The target is the flagellar motor protein MotB from an unclassified Paraburkholderia.

Target sequence: MVFLITEGKVELSTRCDDMKVVDSFDVLNPIAQGLQKDATGNVLVEGHTDSVPISTAKYVSNWELSSARAGAVVRYLVERGIEPHRLAAIGRADNFPLVAGNDAAARAANRRVAIVVQY

Starting minibinder: QYEKMTREEILKDPKLKKAFDNIAKAFGIDVDDVKEVNAAYAKEKDKDDDREIVALMFRFKDGSFLINLWPV

All structures and outcomes below are computed predictions, and none has been tested by experiment.

## Mutant 1: A42V+K43A+N68Q

Binder loop residues A42 and K43 lie against target L12, A42 only marginally, while strand residue N68 hydrogen-bonds to and packs against target R112. With all three swapped, predicted binding goes down. The model cannot place this mutant reliably, and no single swap can be blamed.

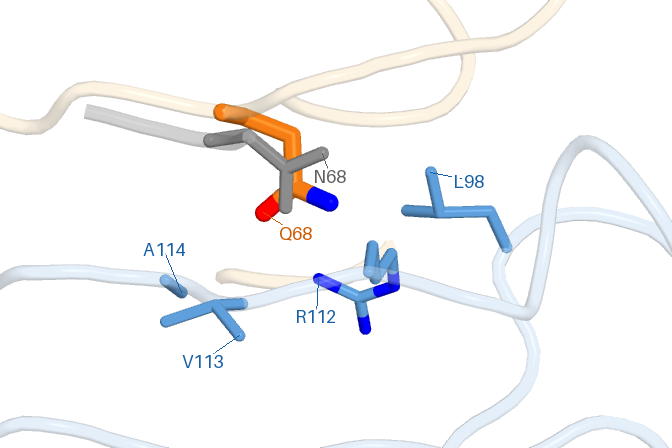
N68Q, overlaid on the earlier pose, near target L98, R112, V113 and A114, with the old side chain gray, the new one orange and target residues blue. In every panel, a dashed line is a polar contact in that particular model; the text counts only contacts that most of the models share.

## Mutant 2: Y2L+N22H+W70M

Binder Y2 rests on target I5 and V10, and N22 on target L98. The binder's W70 contacts target L98 and A109 and hydrogen-bonds to the A109 backbone. In this mutant, the predicted hold on the target is weaker. No dependable pose emerges. Methionine cannot supply tryptophan's ring NH, although the other swaps may also contribute.

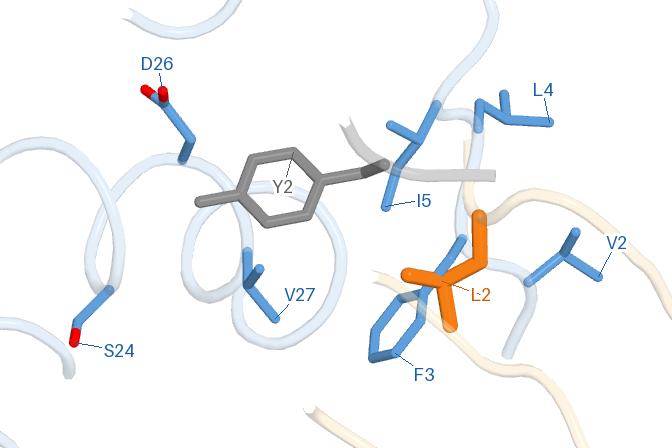
Y2L, overlaid on the earlier pose, near target F3, I5 and V27.

## Mutant 3: P71L

Binder P71, just past the last strand, only grazes target R111 and R112. Introduced into the starting design, P71L produces a predicted gain in binding and becomes the current lead. Leucine packs against target R69 and R111 and forms a backbone hydrogen bond with R111. The binder shifts, its Y2 leaving target V10 and reaching I31. Unlike proline, leucine has a backbone NH, which probably helps extend the strand pairing.

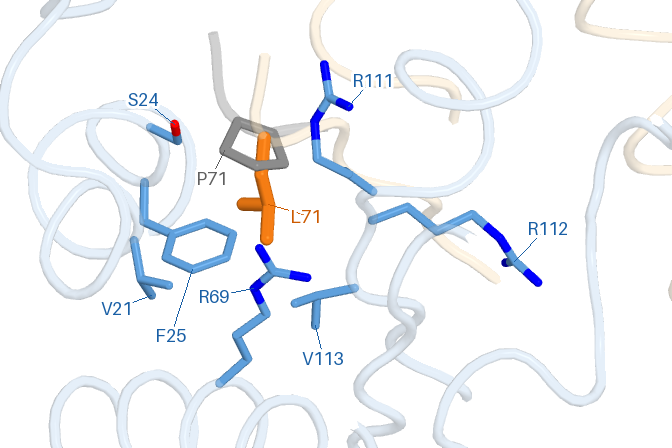
P71L with target R69, R111, R112 and V113.

## Mutant 4: L71A

This swap shortens the binder side chain lying against target R69 and R111. Set against the current lead, L71A is a weaker predicted binder. In a shifted pose, alanine keeps both the backbone bond and the packing with R111 but misses R69. Leucine's reach therefore seems to matter alongside its backbone.

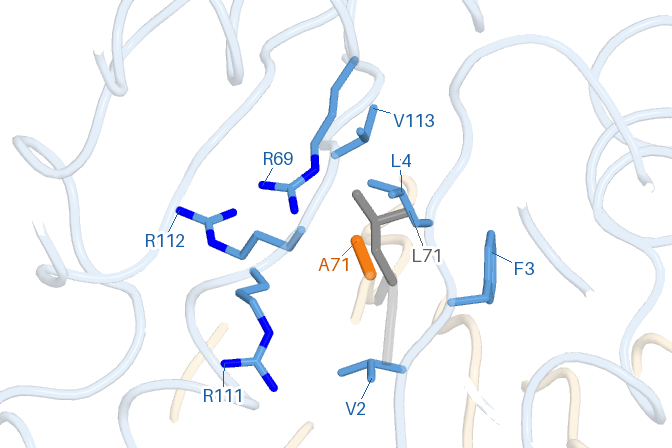
L71A with target R69, R111, R112 and V113.

## Mutant 5: Y2F+K4E+W70I

Binder Y2 now touches target V27 and I31, K4 has no steady partner, and W70 engages target L98 and A109. The three swaps together send predicted binding sharply down, leaving the placement uncertain. As in mutant 2, losing the tryptophan is a plausible cause, but it is not isolated.

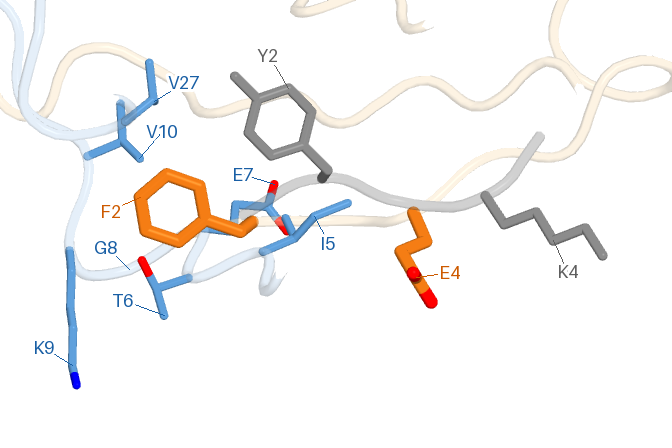
Y2F and K4E, overlaid on the earlier pose, near target I5, K9, V10 and V27.

## Mutant 6: L69I

Binder strand residue L69 packs against target L28 and pairs through its backbone with target V113. When it becomes isoleucine, predicted binding goes up, and this mutant takes over as the current lead. The pose adjusts, keeping the backbone bond while the side chain moves to target V27. Isoleucine's β-branched shape favors strands and may fit this hydrophobic surface better.

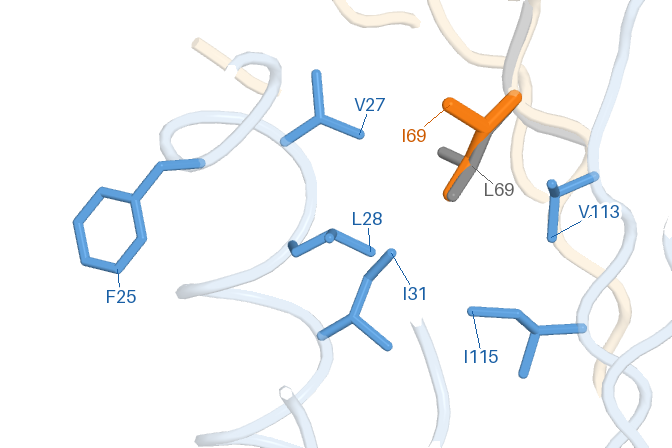
L69I with target V27, L28, I31 and V113.

## Mutant 7: A40D

A40, in the binder's first strand, makes no consistent contact with the target. In the A40D mutant, the modelled hold is weaker. The aspartate just brushes target D26 and V27, so the likely cost is a negative charge placed near another carboxylate and a hydrophobic side chain.

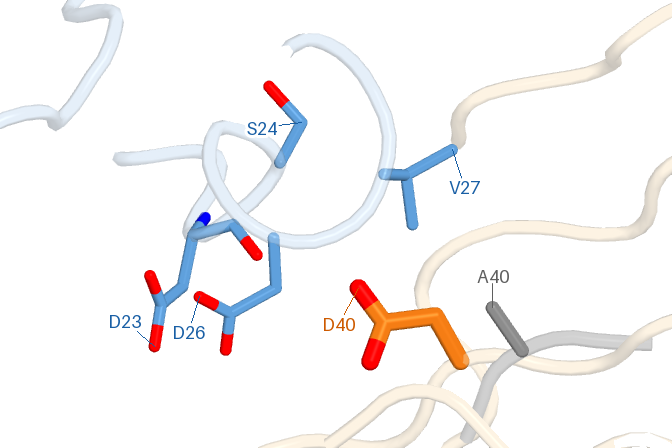
A40D with target D23, S24, D26 and V27.

## Mutant 8: V72N

The binder's last residue, V72, makes only glancing contact with target K20. V72N produces no net change in predicted binding and is not kept. It adds a hydrogen bond to K20 involving the backbone, which may be worth little at an exposed chain end.

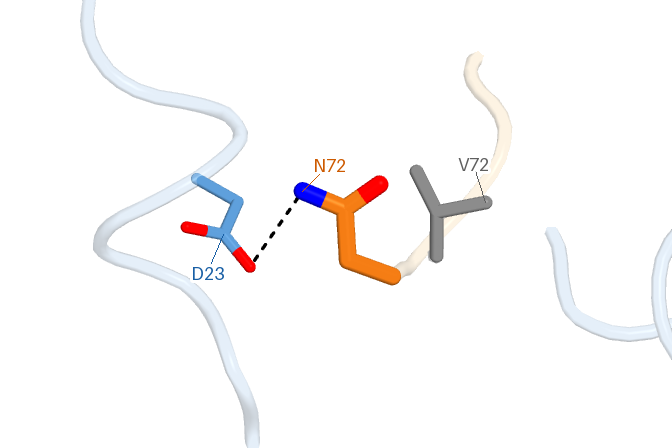
V72N with target D23.

## Mutant 9: G63F+S64W+F65L

At the start of the binder's last strand, G63 skims target Y119 and S64 packs against it. Binder F65 touches target L35 and V117, pairing with the V117 backbone. This mutant is a far weaker predicted binder than the current lead, with no trustworthy pose. Two large rings in place of small residues may crowd the strand, though the swaps cannot be separated.

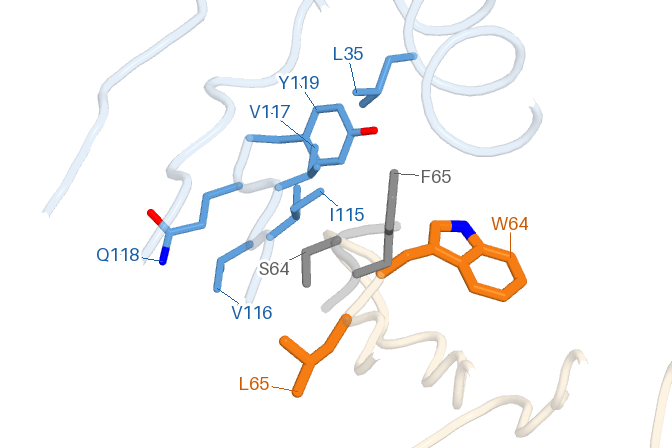
F65L and S64W, overlaid on the earlier pose, near target L35, V117 and Y119.

## Mutant 10: N68W

Here the binder asparagine that hydrogen-bonds to target R112 is swapped on its own. Predicted binding is down steeply against the current lead, and the model settles on no clear arrangement. Tryptophan probably cannot reproduce the small amide's bond to arginine, and its bulk may add to the penalty.

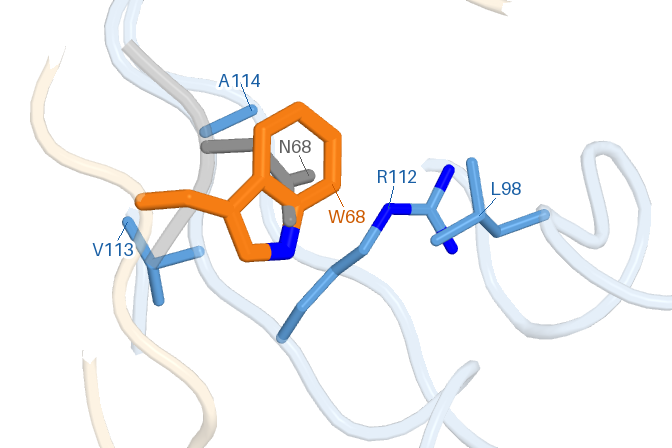
N68W with target L98, R112, V113 and A114.

## Mutant 11: L71F

In the current lead, binder L71 lies against target R69, R111 and R112. With phenylalanine there, predicted binding falls a long way. The ring keeps those contacts and the R111 backbone bond and also reaches target V113, while binder W70 gains target R112. The contacts do not explain the loss, although the shifted pose hints that the ring fits awkwardly.

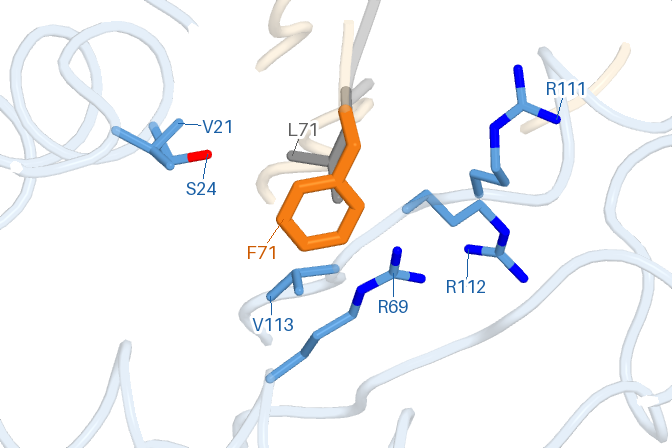
L71F with target R69, R111, R112 and V113.

## Mutant 12: A40D+F65L+N68V

Binder A40 has no regular partner, F65 contacts target L35 and V117, and N68 bonds to target R112. In this mutant, the predicted hold is much weaker, and the complex cannot be modelled with confidence. A40D is already unfavorable alone, and valine cannot form the side-chain bond to R112, so the result says little about F65L.

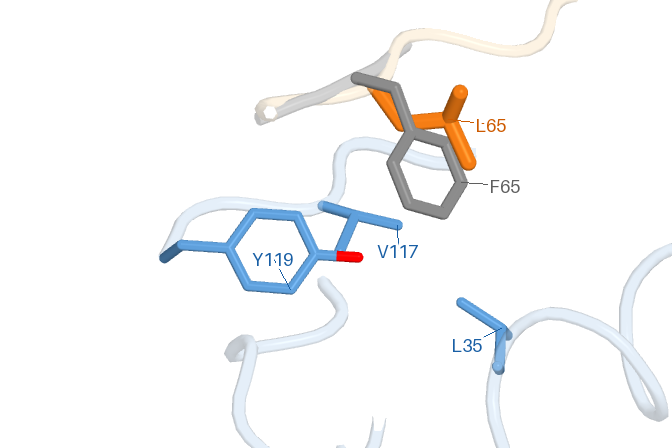
F65L with target L35, V117 and Y119.

## Mutant 13: L71Y

Tyrosine replaces the binder leucine set among target R69, R111 and R112. Introduced into the current lead, it produces a large loss in predicted binding, and no reliable pose is found. Taken with L71F and L71A, this suggests that the site prefers a medium aliphatic side chain to either an aromatic ring or a methyl group.

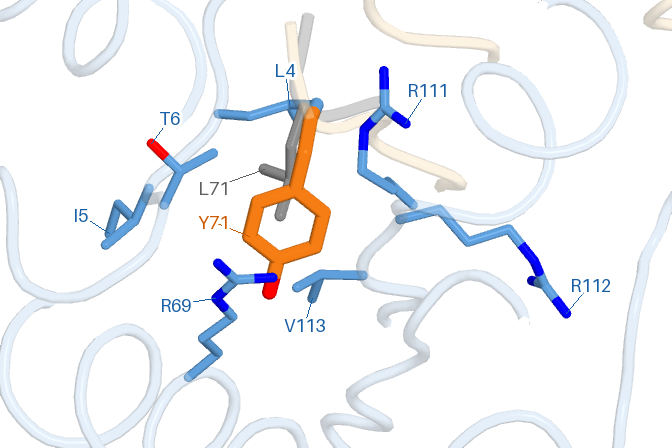
L71Y with target R69, R111, R112 and V113.

## Mutant 14: Y2F+N22D+F65L

Binder Y2 packs against target V27, P30 and I31 and hydrogen-bonds to the V27 backbone. Binder helix residue N22 touches target L98, and F65 contacts target L35 and V117. This mutant is a stronger predicted binder and becomes the current lead.

In the shifted pose, binder F2 keeps the packing without the hydrogen bond, and D22 adds target V99. Binder L65 stays paired with target V117 but releases L35, and binder L66 leaves target V116. The gain cannot be assigned to one swap. Y2F and F65L both appear in earlier unfavorable mutants, showing that a combination's outcome need not apply to each member.

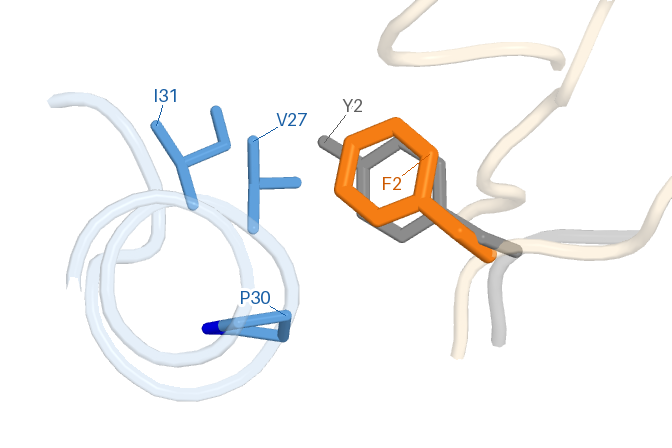
Y2F with target V27, P30 and I31.

## Mutant 15: N68V

Binder N68 still hydrogen-bonds to and packs against target R112. With valine in its place, predicted binding is far below that of the current lead. The packing survives but the hydrogen bond does not, and the binder moves so that its D22 loses target L98. The polar amide appears to anchor the strand.

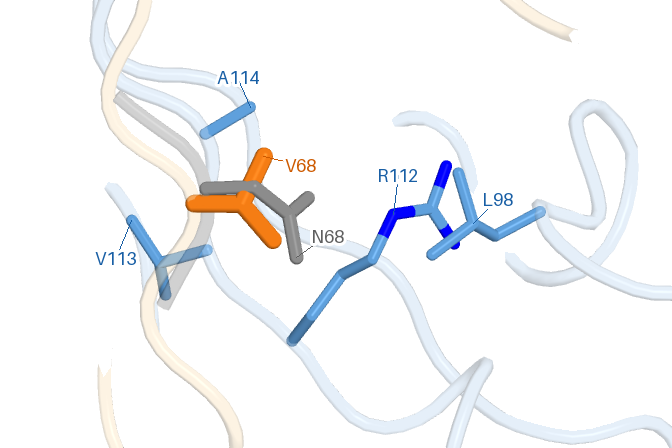
N68V with target L98, R112, V113 and A114.

## Mutant 16: I23V

I23, in the binder's second helix, rests on target L98. When it is trimmed to valine, predicted binding stays about level, and the swap is not carried forward. Valine still reaches L98, which probably explains the tolerance, although the pose moves and binder N68 no longer packs against target R112.

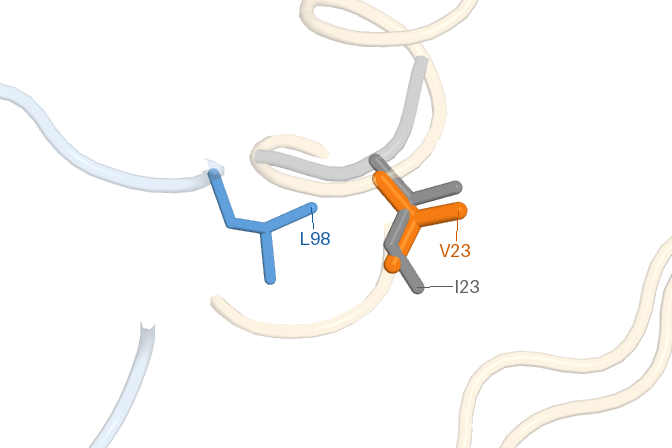
I23V with target L98.

## Mutant 17: N68I

Isoleucine replaces the binder amide that bonds to target R112. In this mutant, the predicted hold is weaker. The new side chain packs against target R112 and A114, but the hydrogen bond is gone and binder D22 slips off target L98. The added packing may soften the loss relative to valine without making up for the bond.

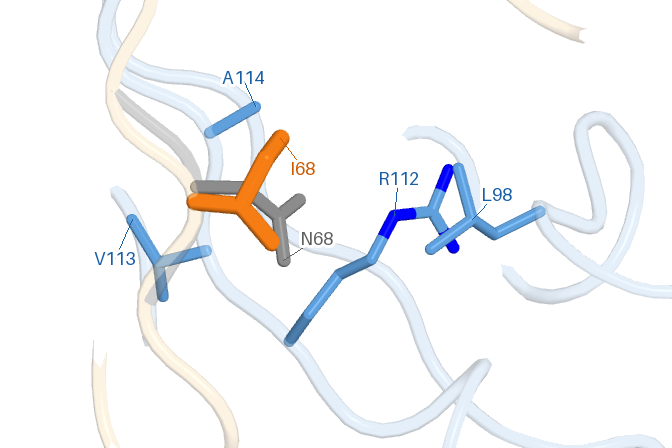
N68I with target L98, R112, V113 and A114.

## What the predictions favor

The best design is mutant 14, carrying Y2F+N22D+F65L+L69I+P71L. It has a confidently modelled interface and is predicted to bind far better than the starting design.

Final sequence: QFEKMTREEILKDPKLKKAFDDIAKAFGIDVDDVKEVNAAYAKEKDKDDDREIVALMFRFKDGSLLINIWLV

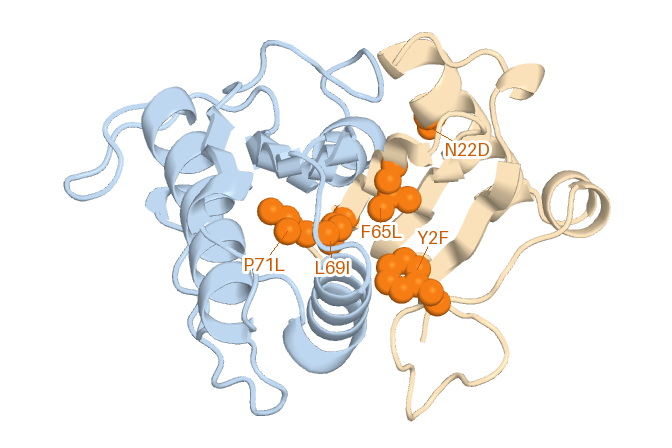
The final complex, with the target pale blue, the binder pale orange and side chains that differ from the start as orange spheres.

The predictions favor a binder strand that pairs along the target's own, with binder positions 65, 67, 69 and 71 making backbone bonds to target V117, I115, V113 and R111. Hydrophobic side chains suit these positions, with isoleucine preferred to leucine at 69 and leucine the best of those tried at 71. Between them, binder 68 is best left as asparagine for its bond to target R112. Binder W70 contacts target L98 and A109 and seems worth keeping, although it is never swapped alone.

Around this strand, binder F2 covers target V27, P30 and I31, binder K43 forms a salt bridge with target D26, and binder D22, I23 and A26 meet target L98, with valine also tolerated at 23. On the binder, the predictions argue against proline, alanine or aromatic rings at 71, hydrophobic replacements at 68 and aspartate at 40, and, less certainly, against bulky residues at 63 and 64.